An antibody against an iguanian cystatin domain protein

Consider one valine, at the end of a strand where the target turns into a small, greasy loop. Both chains of our starting antibody lean on it. The target is a cystatin domain-containing protein from Iguania, and every structure and outcome here is a computer prediction, untested at the bench.

The target reads: MALFRQQSFLFLSWALLVLAAAEEVSQPGFVGGWRDRSVSDPEVMKAAAFAVQAYNEASNSRMYFKGQRILEAKSQVVAGIKYSLTVEMVSTMCEKKGGSGLEKVDLDHCKMPPEGEQKKQVCNFQVWSRPWLQDTQLLHMSCSEMTS

The starting antibody reads: VH: EVQLQESGPSLVKPSQTLSLTCSVTGDSITSDLWSWIRKFPGNKLEYMGYILFKGLTAYHPSLKSRISITRDTSKNQYYLQLNSVTTEDTATYYCARSEFDYWGQGTSVTVSS VL: DIVLTQSPATLSVTPGDSVSLSCRASQSVKDYLHWYQQKSHESPRLLIKYGSERVSGIPSRFSGSGSGTDFTLSINSVETEDFGMYFCQQLGGEHYTFGGGTKLEIK

Modelled complex:
């Protein structure tokens, strides 16, 4: 097709200026990966609440942590919805009964300790939800302490 | 770059089993979701089923008794097996990744005596 | 299963016309609906994700709208390369399904 050849010539001439350095041709027409989600989306908030509960069940802390805010949320459709969530976690004054964190607790009503006593973490979670099975799983959790 | 390529027979006799392979490069089949889709004469698409990142499968209810999707992670391939085929299974078969951003070129399969 | 009904089955137009293709779901799929173009002897090409998100590299004359059960693909000023089949697909349920397709053909 002559028009496409003309376009190719134009791209070649400008590619020398841009740089080759970069990958010269991006993959045409293919888009994949994670969809950005609003952190205020109810489904995102529900997935984050599940992840926070799973964090508390796995944590050795005597005190419950709560998700102070969702910093970033993404989703992907993979036979249900897989969420990638970045959540700022903060220690609360609610104590785990028996130290396990298995008990259902209303974290929204847990008070935070004085600022100098707060422990904060940033956690990355992957949560997979299949609503037709009423199945939600934590696939991945990675947390880092917030220092200084 | 992710690439998918279907391979297998182009002709299968009625009552036999259709077996197709999808070879994947540029991504691991142990992540995401990997699908089989077919297009009938007359331009109708049918979603056949998938194999998922944990090896779990699901199949369209109309095919559930005849279909099997499996994988070999060491070869980075996944497979379609469709038993007891009839002329109504004549179609172009595609493999595709999650959310269907990457498709194979398709392979034409005719079921005929 | 969620049934997707596309209408019209065939749409005959002249290049330069603007058109709308309909996809109706038998129950809500929220925004989990994608649109594809398929030309003869080619694999389907993803145009629109999640009802309205145009895929990178897709011309701006393509746009999607709707949510829940009623979805529309719009093509503003059809070009000769746009003729072919258009499919919607839902990913909101346990089993993914396709609509029956709309053939866009030259008048």
């Amino acid at each position: 097709m002559a028009l496409f050849r003309q376009q190719s010539f134009l791209f070649l001439s400008w590619a020398l200026l841009v740089l080759a350095a970069a990958e010269e041709v991006s993959q045409p027409g293919f888009v994949g990966g994670w969809r950005d989600r609003s952190v205020s989306d109810p489904e995102v908030m529900k997935a984050a609440a599940f992840a926070v509960q799973a964090y508390n069940e796995a944590s050795n802390s005597r005190m419950y942590f709560k998700g102070q805010r969702i910093l970033e949320a993404k989703s992907q459709v993979v036979a249900g919805i897989k969420y990638s969530l970045t959540v700022e976690m903060v220690s609360t004054m609610c104590e785990k009964k028996g130290g396990s964190g298995l008990e259902k607790v209303d974290l929204d009503h847990c008070k935070m300790p004085p600022e100098g006593e707060q422990k904060k973490q940033v956690c990355n979670f992957q949560v997979w939800s299949r609503p037709w099975l009423q199945d939600t799983q934590l696939l991945h959790m990675s947390c880092s302490e917030m220092t200084s | 770059e992710v690439q998918l390529q279907e391979s297998g027979p182009s002709l299968v006799k009625p009552s036999q089993t259709l077996s197709l392979t999808c070879s994947v490069t540029g991504d691991s089949i142990t992540s995401d979701l990997w699908s089989w889709i077919r297009k009938f004469p007359g331009n109708k698409l049918e979603y056949m089923g998938y194999i998922l990142f944990k090896g779990l499968t699901a199949y369209h209810p109309s095919l559930k008794s005849r279909i099997s999707i499996t994988r070999d992670t060491s070869k980075n391939q996944y497979y379609l097996q469709l038993n007891s085929v009839t002329t109504e299974d004549t179609a172009t078969y595609y493999c595709a990744r999650s959310e269907f951003d990457y498709w194979g070129q398709g392979t034409s399969v005719t079921v005929s005596s | 299963d969620i049934v997707l009904t596309q209408s019209p089955a065939t749409l005959s137009v002249t290049p330069g016309d603007s058109v709308s293709l309909s996809c109706r779901a038998s129950q809500s799929v929220k925004d989990y609906l994608h649109w594809y173009q398929q030309k003869s002897h080619e694999s389907p090409r993803l145009l629109i994700k999640y009802g309205s998100e145009r895929v990178s590299g897709i011309p701006s004359r393509f746009s999607g709208s709707g949510s829940g059960t009623d979805f529309t693909l719009s093509i503003n000023s059809v070009e000769t390369e746009d003729f072919g089949m258009y499919f919607c697909q839902q990913l909101g349920g346990e089993h993914y399904t396709f609509g029956g397709g709309t053939k866009l053909e030259i008048k």

I call the heavy chain HC and the light chain LC, and number each sequentially. Our valine is the target's Val77, followed by Val78 and Ala79. At each step a script mutates the template, meaning the best design so far.

We begin with HC L52N and HC F100D, and the modelled interface improves. In CDR-H2, Leu52 lay against target Val78, Ala79 and Trp128. Asn52 still touches Ala79, and its amide now hydrogen bonds to the Val78 backbone, while HC Lys54 and Leu56 take up Trp128. In CDR-H3, Phe100 had no lasting partner, whereas Asp100 meets target Gly32 and hydrogen bonds to the Gly33 backbone. HC Glu99 lets go of Val77. Both new side chains suit exposed backbone, though we cannot divide the credit. This becomes the template.

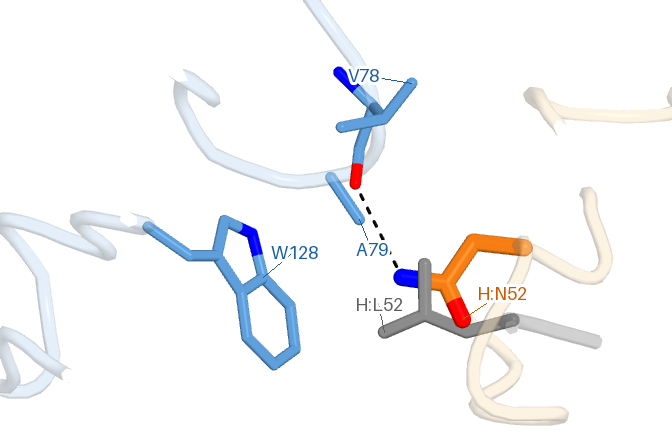
HC L52N beside target Val78, Ala79 and Trp128, with the old side chain gray, the new one orange and the target blue. In every panel, a dashed line is a polar contact in that particular model; the text follows the consensus of the predictions, so the two can differ.

Next, HC S31T with HC D100F is expected to reduce affinity. Ser31 was free, and Thr31 only grazes target Gln76 and Lys82. Phe100 gives up the aspartate's hold on Gly32 and Gly33, and the pose shifts. A ring with no hydrogen-bonding group plausibly suits these glycines poorly. The template stays.

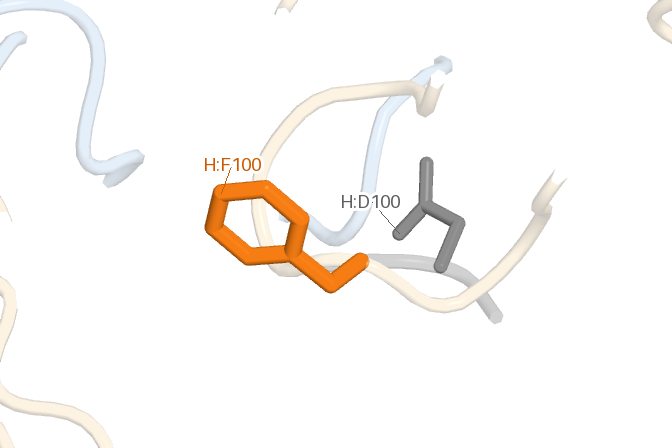
HC D100F, with the old binder laid onto the new pose and no target residue near enough to draw.

HC L33M with LC Y96F is predicted to be very harmful. Leu33, in CDR-H1, rested on target Val78 and Ala79, and Tyr96, in CDR-L3, hydrogen bonded to the Ala79 backbone. The variant has no reliable placement, so its contacts cannot be read. Phenylalanine lacks the hydroxyl for that bond, but the more flexible methionine may also matter.

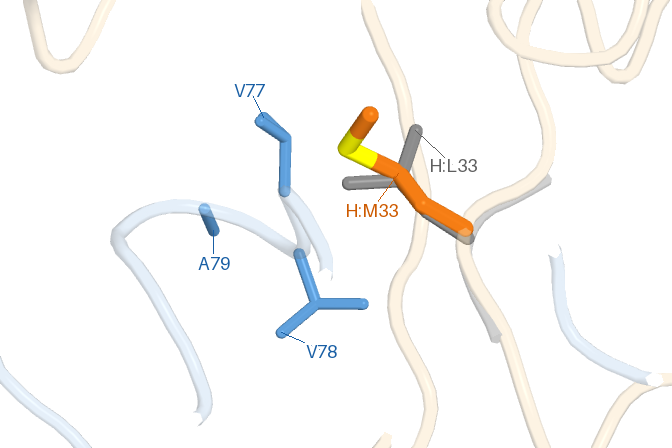
HC L33M with target Val77, Val78 and Ala79.

With HC D100S and LC E94Y, the modelled interface deteriorates sharply. Asp100 held the target's glycine pair, and Glu94 lay against target Trp132. Again no trustworthy pose emerges. Serine may be too short, or tyrosine too bulky.

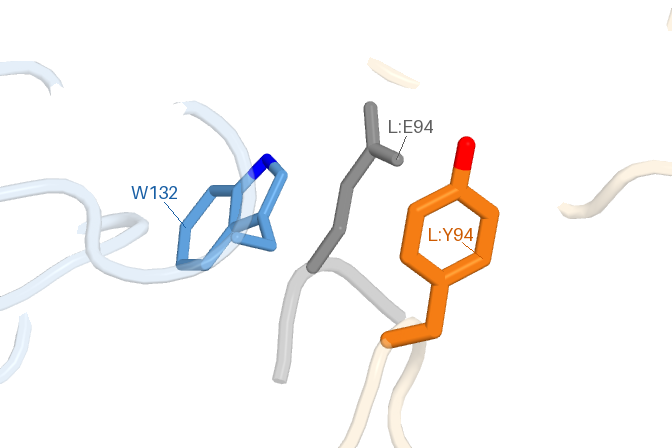
LC E94Y near target Trp132, with the variant laid onto the earlier pose.

HC L33I and LC Y50W together are expected to reduce affinity greatly. Isoleucine branches closer to the backbone than the leucine that fitted target Val78 and Ala79. Tryptophan enlarges a CDR-L2 ring that sat against target Arg35 and Val77. Either could spoil the fit, but the placement is too uncertain to say.

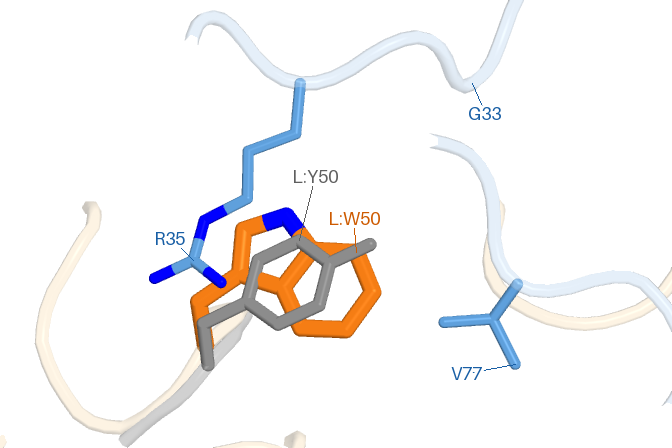
LC Y50W near target Gly33, Arg35 and Val77, with the variant laid onto the earlier pose.

The pair HC L33P and HC F53Y is also predicted to be severely harmful, leaving no dependable pose. Proline shortens the side chain facing Val78 and Ala79 and constrains the loop. Phe53 nestled among target Val78, Lys82, Trp128 and Leu139, a largely nonpolar patch where an added hydroxyl may be unwelcome.

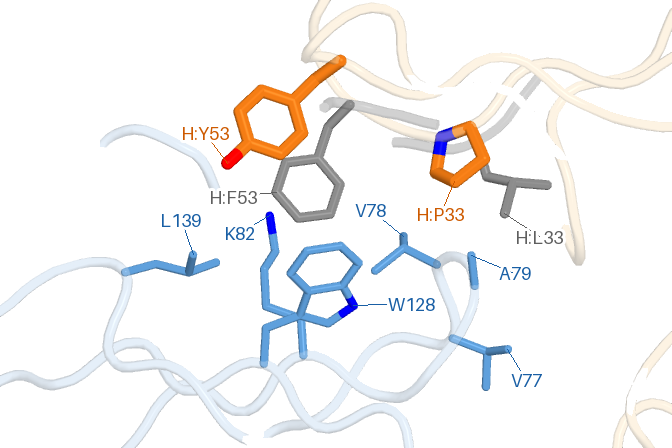
HC F53Y and HC L33P near target Val77, Val78, Ala79, Lys82, Trp128 and Leu139, with the variant laid onto the earlier pose.

Under HC F53L and HC R97K, the modelled interface deteriorates badly, and the antibody again cannot be placed reliably. Leucine offers that same patch less surface than phenylalanine. Arg97 had no stable target contact, which points toward position 53, although the arginine could be supporting CDR-H3.

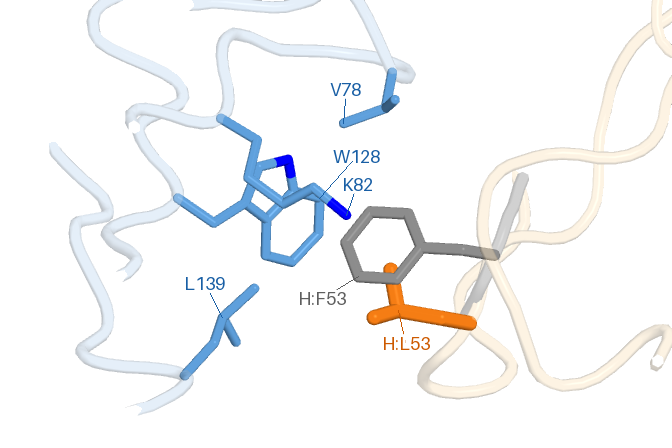
HC F53L with target Val78, Lys82, Trp128 and Leu139.

Now HC S31D and HC L56I, which are expected to enhance affinity. Position 31 has no persistent contact before or after. Leu56 pressed on target Trp128, while Ile56 merely brushes Trp128 and Arg130. The contacts do not explain the gain. Both mutations enter the template.

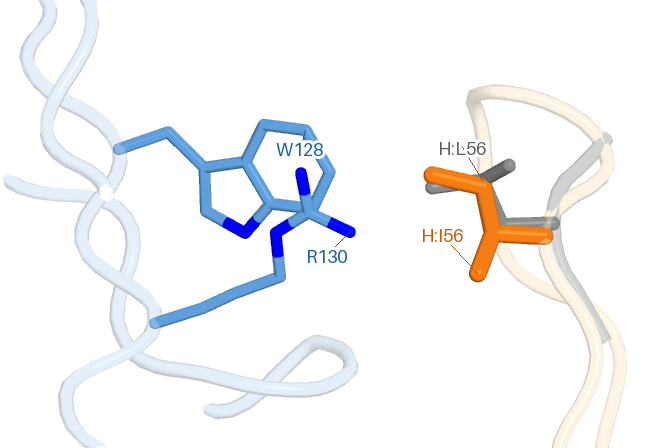
HC L56I with target Trp128 and Arg130.

LC K30E with LC E94A is predicted to be strongly harmful. Lys30, in CDR-L1, formed a salt bridge with target Glu43. Glu30 loses it, and LC Tyr32 loses a hydrogen bond to the same residue. Ala94 still touches Trp132, so the likelier cause is an acid placed opposite an acid.

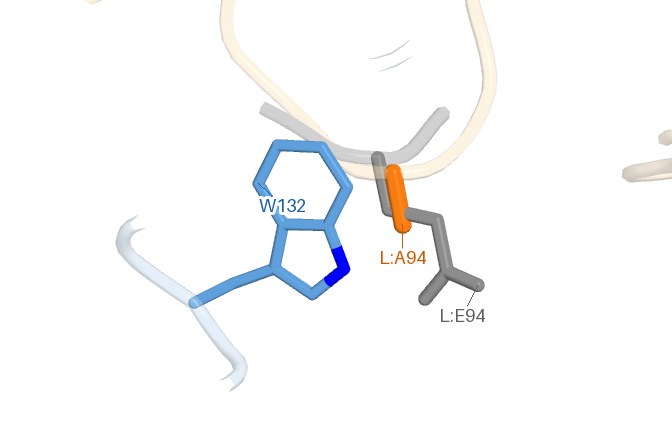
LC E94A beside target Trp132.

When HC Y50D joins LC Y50W, the modelled interface deteriorates greatly. HC Tyr50 covered target Ala79, which the short, charged aspartate hardly reaches. LC Trp50 keeps Arg35 and Val77, and LC Tyr96 gains Val77. However, LC Glu53 loses its salt bridge to Arg35, and HC Leu33 slips off Ala79. Either mutation could be responsible.

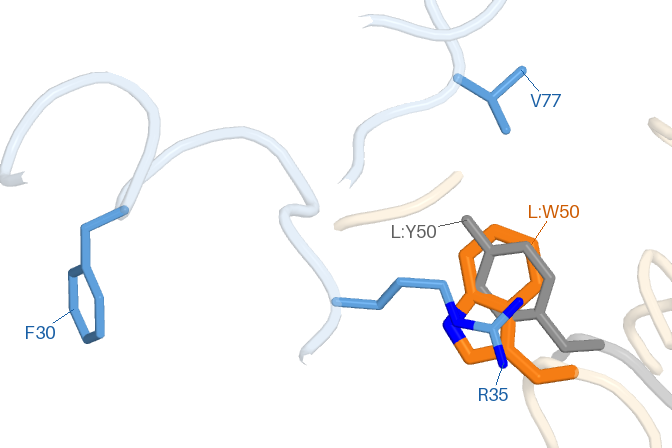
LC Y50W with target Phe30, Arg35 and Val77.

HC I56L with HC D100L is expected to lower affinity. The restored Leu56 only skims target Arg130. Leu100 lies against Gly32 and Gly33 but cannot make the aspartate's hydrogen bond, and HC Glu99 regains Val77. Touching the glycines is probably not enough, though the reversal at 56 may contribute.

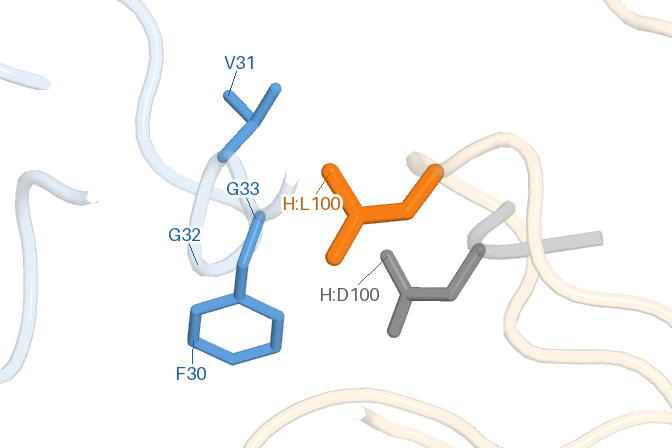
HC D100L with target Phe30, Val31, Gly32 and Gly33.

HC L33P returns, this time with HC I56A, and is predicted to be very harmful, with no credible pose. Ile56 had only a faint hold on Trp128 and Arg130, so suspicion falls on losing Leu33 from the Val78 loop.

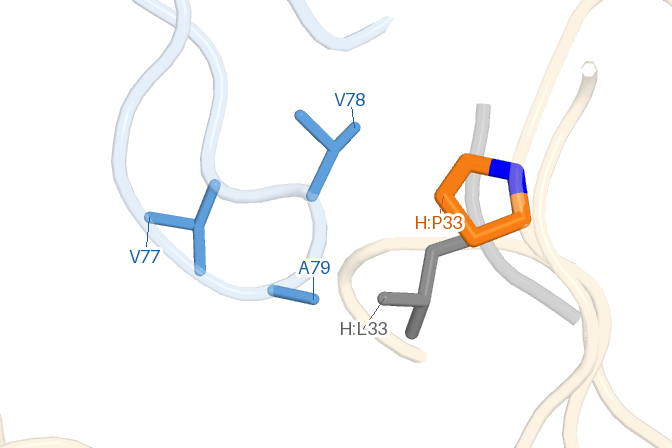
HC L33P near target Val77, Val78 and Ala79, with the variant laid onto the earlier pose.

With HC A58G and HC S98T, the modelled interface improves. Neither position, in CDR-H2 and CDR-H3 respectively, holds the target before or after. Nearby, HC Arg97 settles against target Gly32, and HC Asp100 gives up its bond to Gly33, now bonding to the Gly32 backbone. The effect may be indirect, through loop shape. We carry both forward.

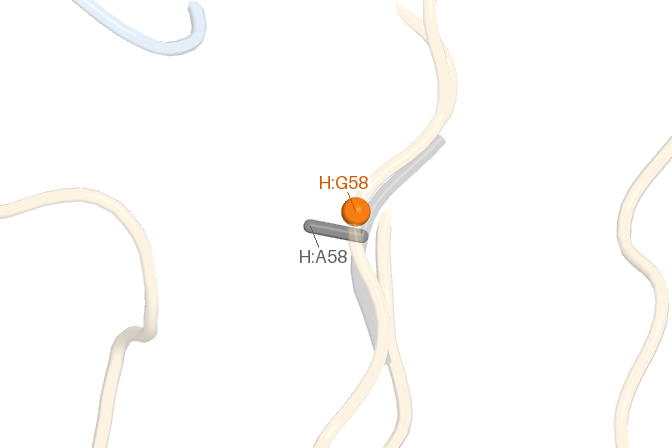
HC A58G, with no target residue close enough to show.

LC G92Y with LC E94A is predicted to be harmless, but no better, so the template stands. Tyr92, like the glycine, finds no lasting partner, and Ala94 keeps the contact with target Trp132. That contact apparently needs no charge.

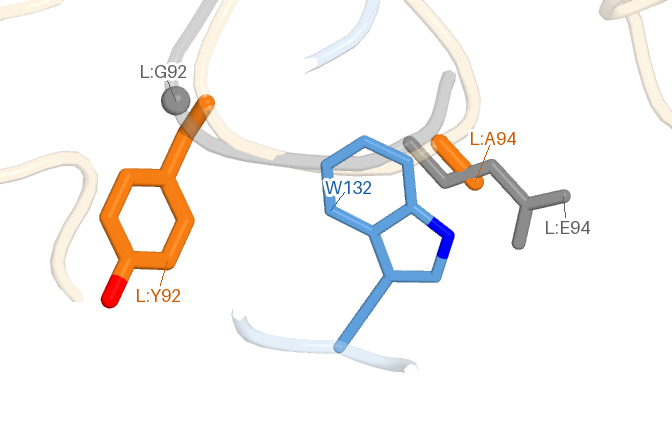
LC E94A and LC G92Y with target Trp132.

Applied to this newer template, LC K30E with LC E94A is expected to reduce affinity, though less drastically than before. The bridge to target Glu43 vanishes, HC Arg97 leaves Gly32, and Ala94 stays on Trp132. Since E94A was tolerated in the previous step, the charge reversal is the probable cause.

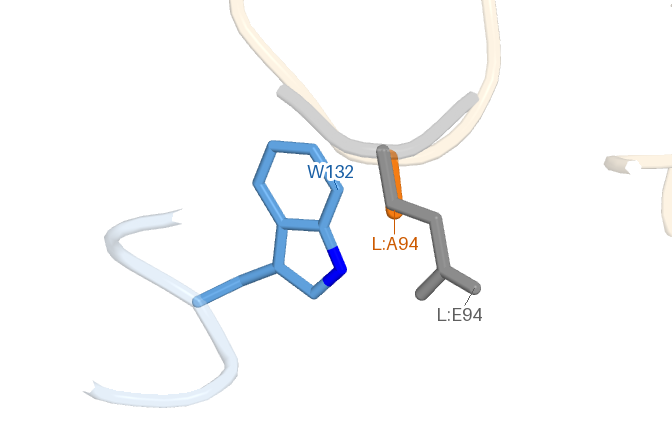
LC E94A against target Trp132.

The best design therefore carries HC S31D, L52N, L56I, A58G, S98T and F100D, with the LC unchanged. Its modelled interface is confident and much improved over the start.

Its sequence is: VH: EVQLQESGPSLVKPSQTLSLTCSVTGDSITDDLWSWIRKFPGNKLEYMGYINFKGITGYHPSLKSRISITRDTSKNQYYLQLNSVTTEDTATYYCARTEDDYWGQGTSVTVSS VL: DIVLTQSPATLSVTPGDSVSLSCRASQSVKDYLHWYQQKSHESPRLLIKYGSERVSGIPSRFSGSGSGTDFTLSINSVETEDFGMYFCQQLGGEHYTFGGGTKLEIK

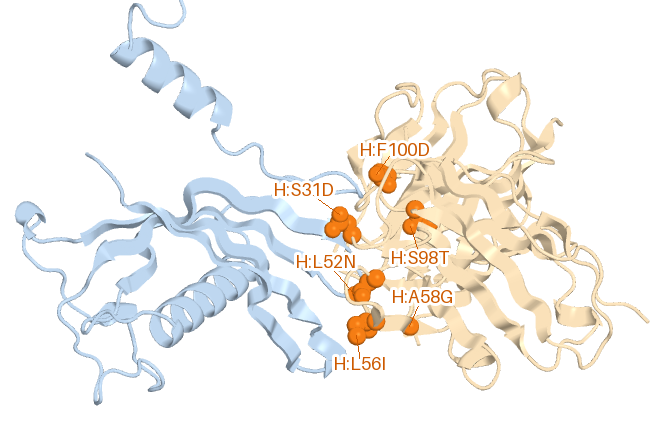
The whole final complex, with the target pale blue, the binder pale orange and the changed side chains as orange spheres.

So what does this target want? Bearing in mind that mutations always came in pairs, the predictions favor nonpolar cover for target Val77, Val78 and Ala79, from HC Leu33 and Tyr50 and LC Tyr32, Tyr50 and Leu91, with HC Phe53 reaching Trp128 and Leu139. They favor polar groups for exposed target backbone: HC Asn52 at Val78, LC Tyr96 at Ala79 and HC Asp100 at Gly32. Around the rim, they favor complementary charges, with LC Lys30 facing Glu43 and LC Asp31 and Glu53 facing Arg35.

They argue against an acid at LC 30, a greasy side chain at HC 100, and reshaping HC 33, HC 53, LC 96 or either Tyr50, since every variant that did so is predicted to fare much worse.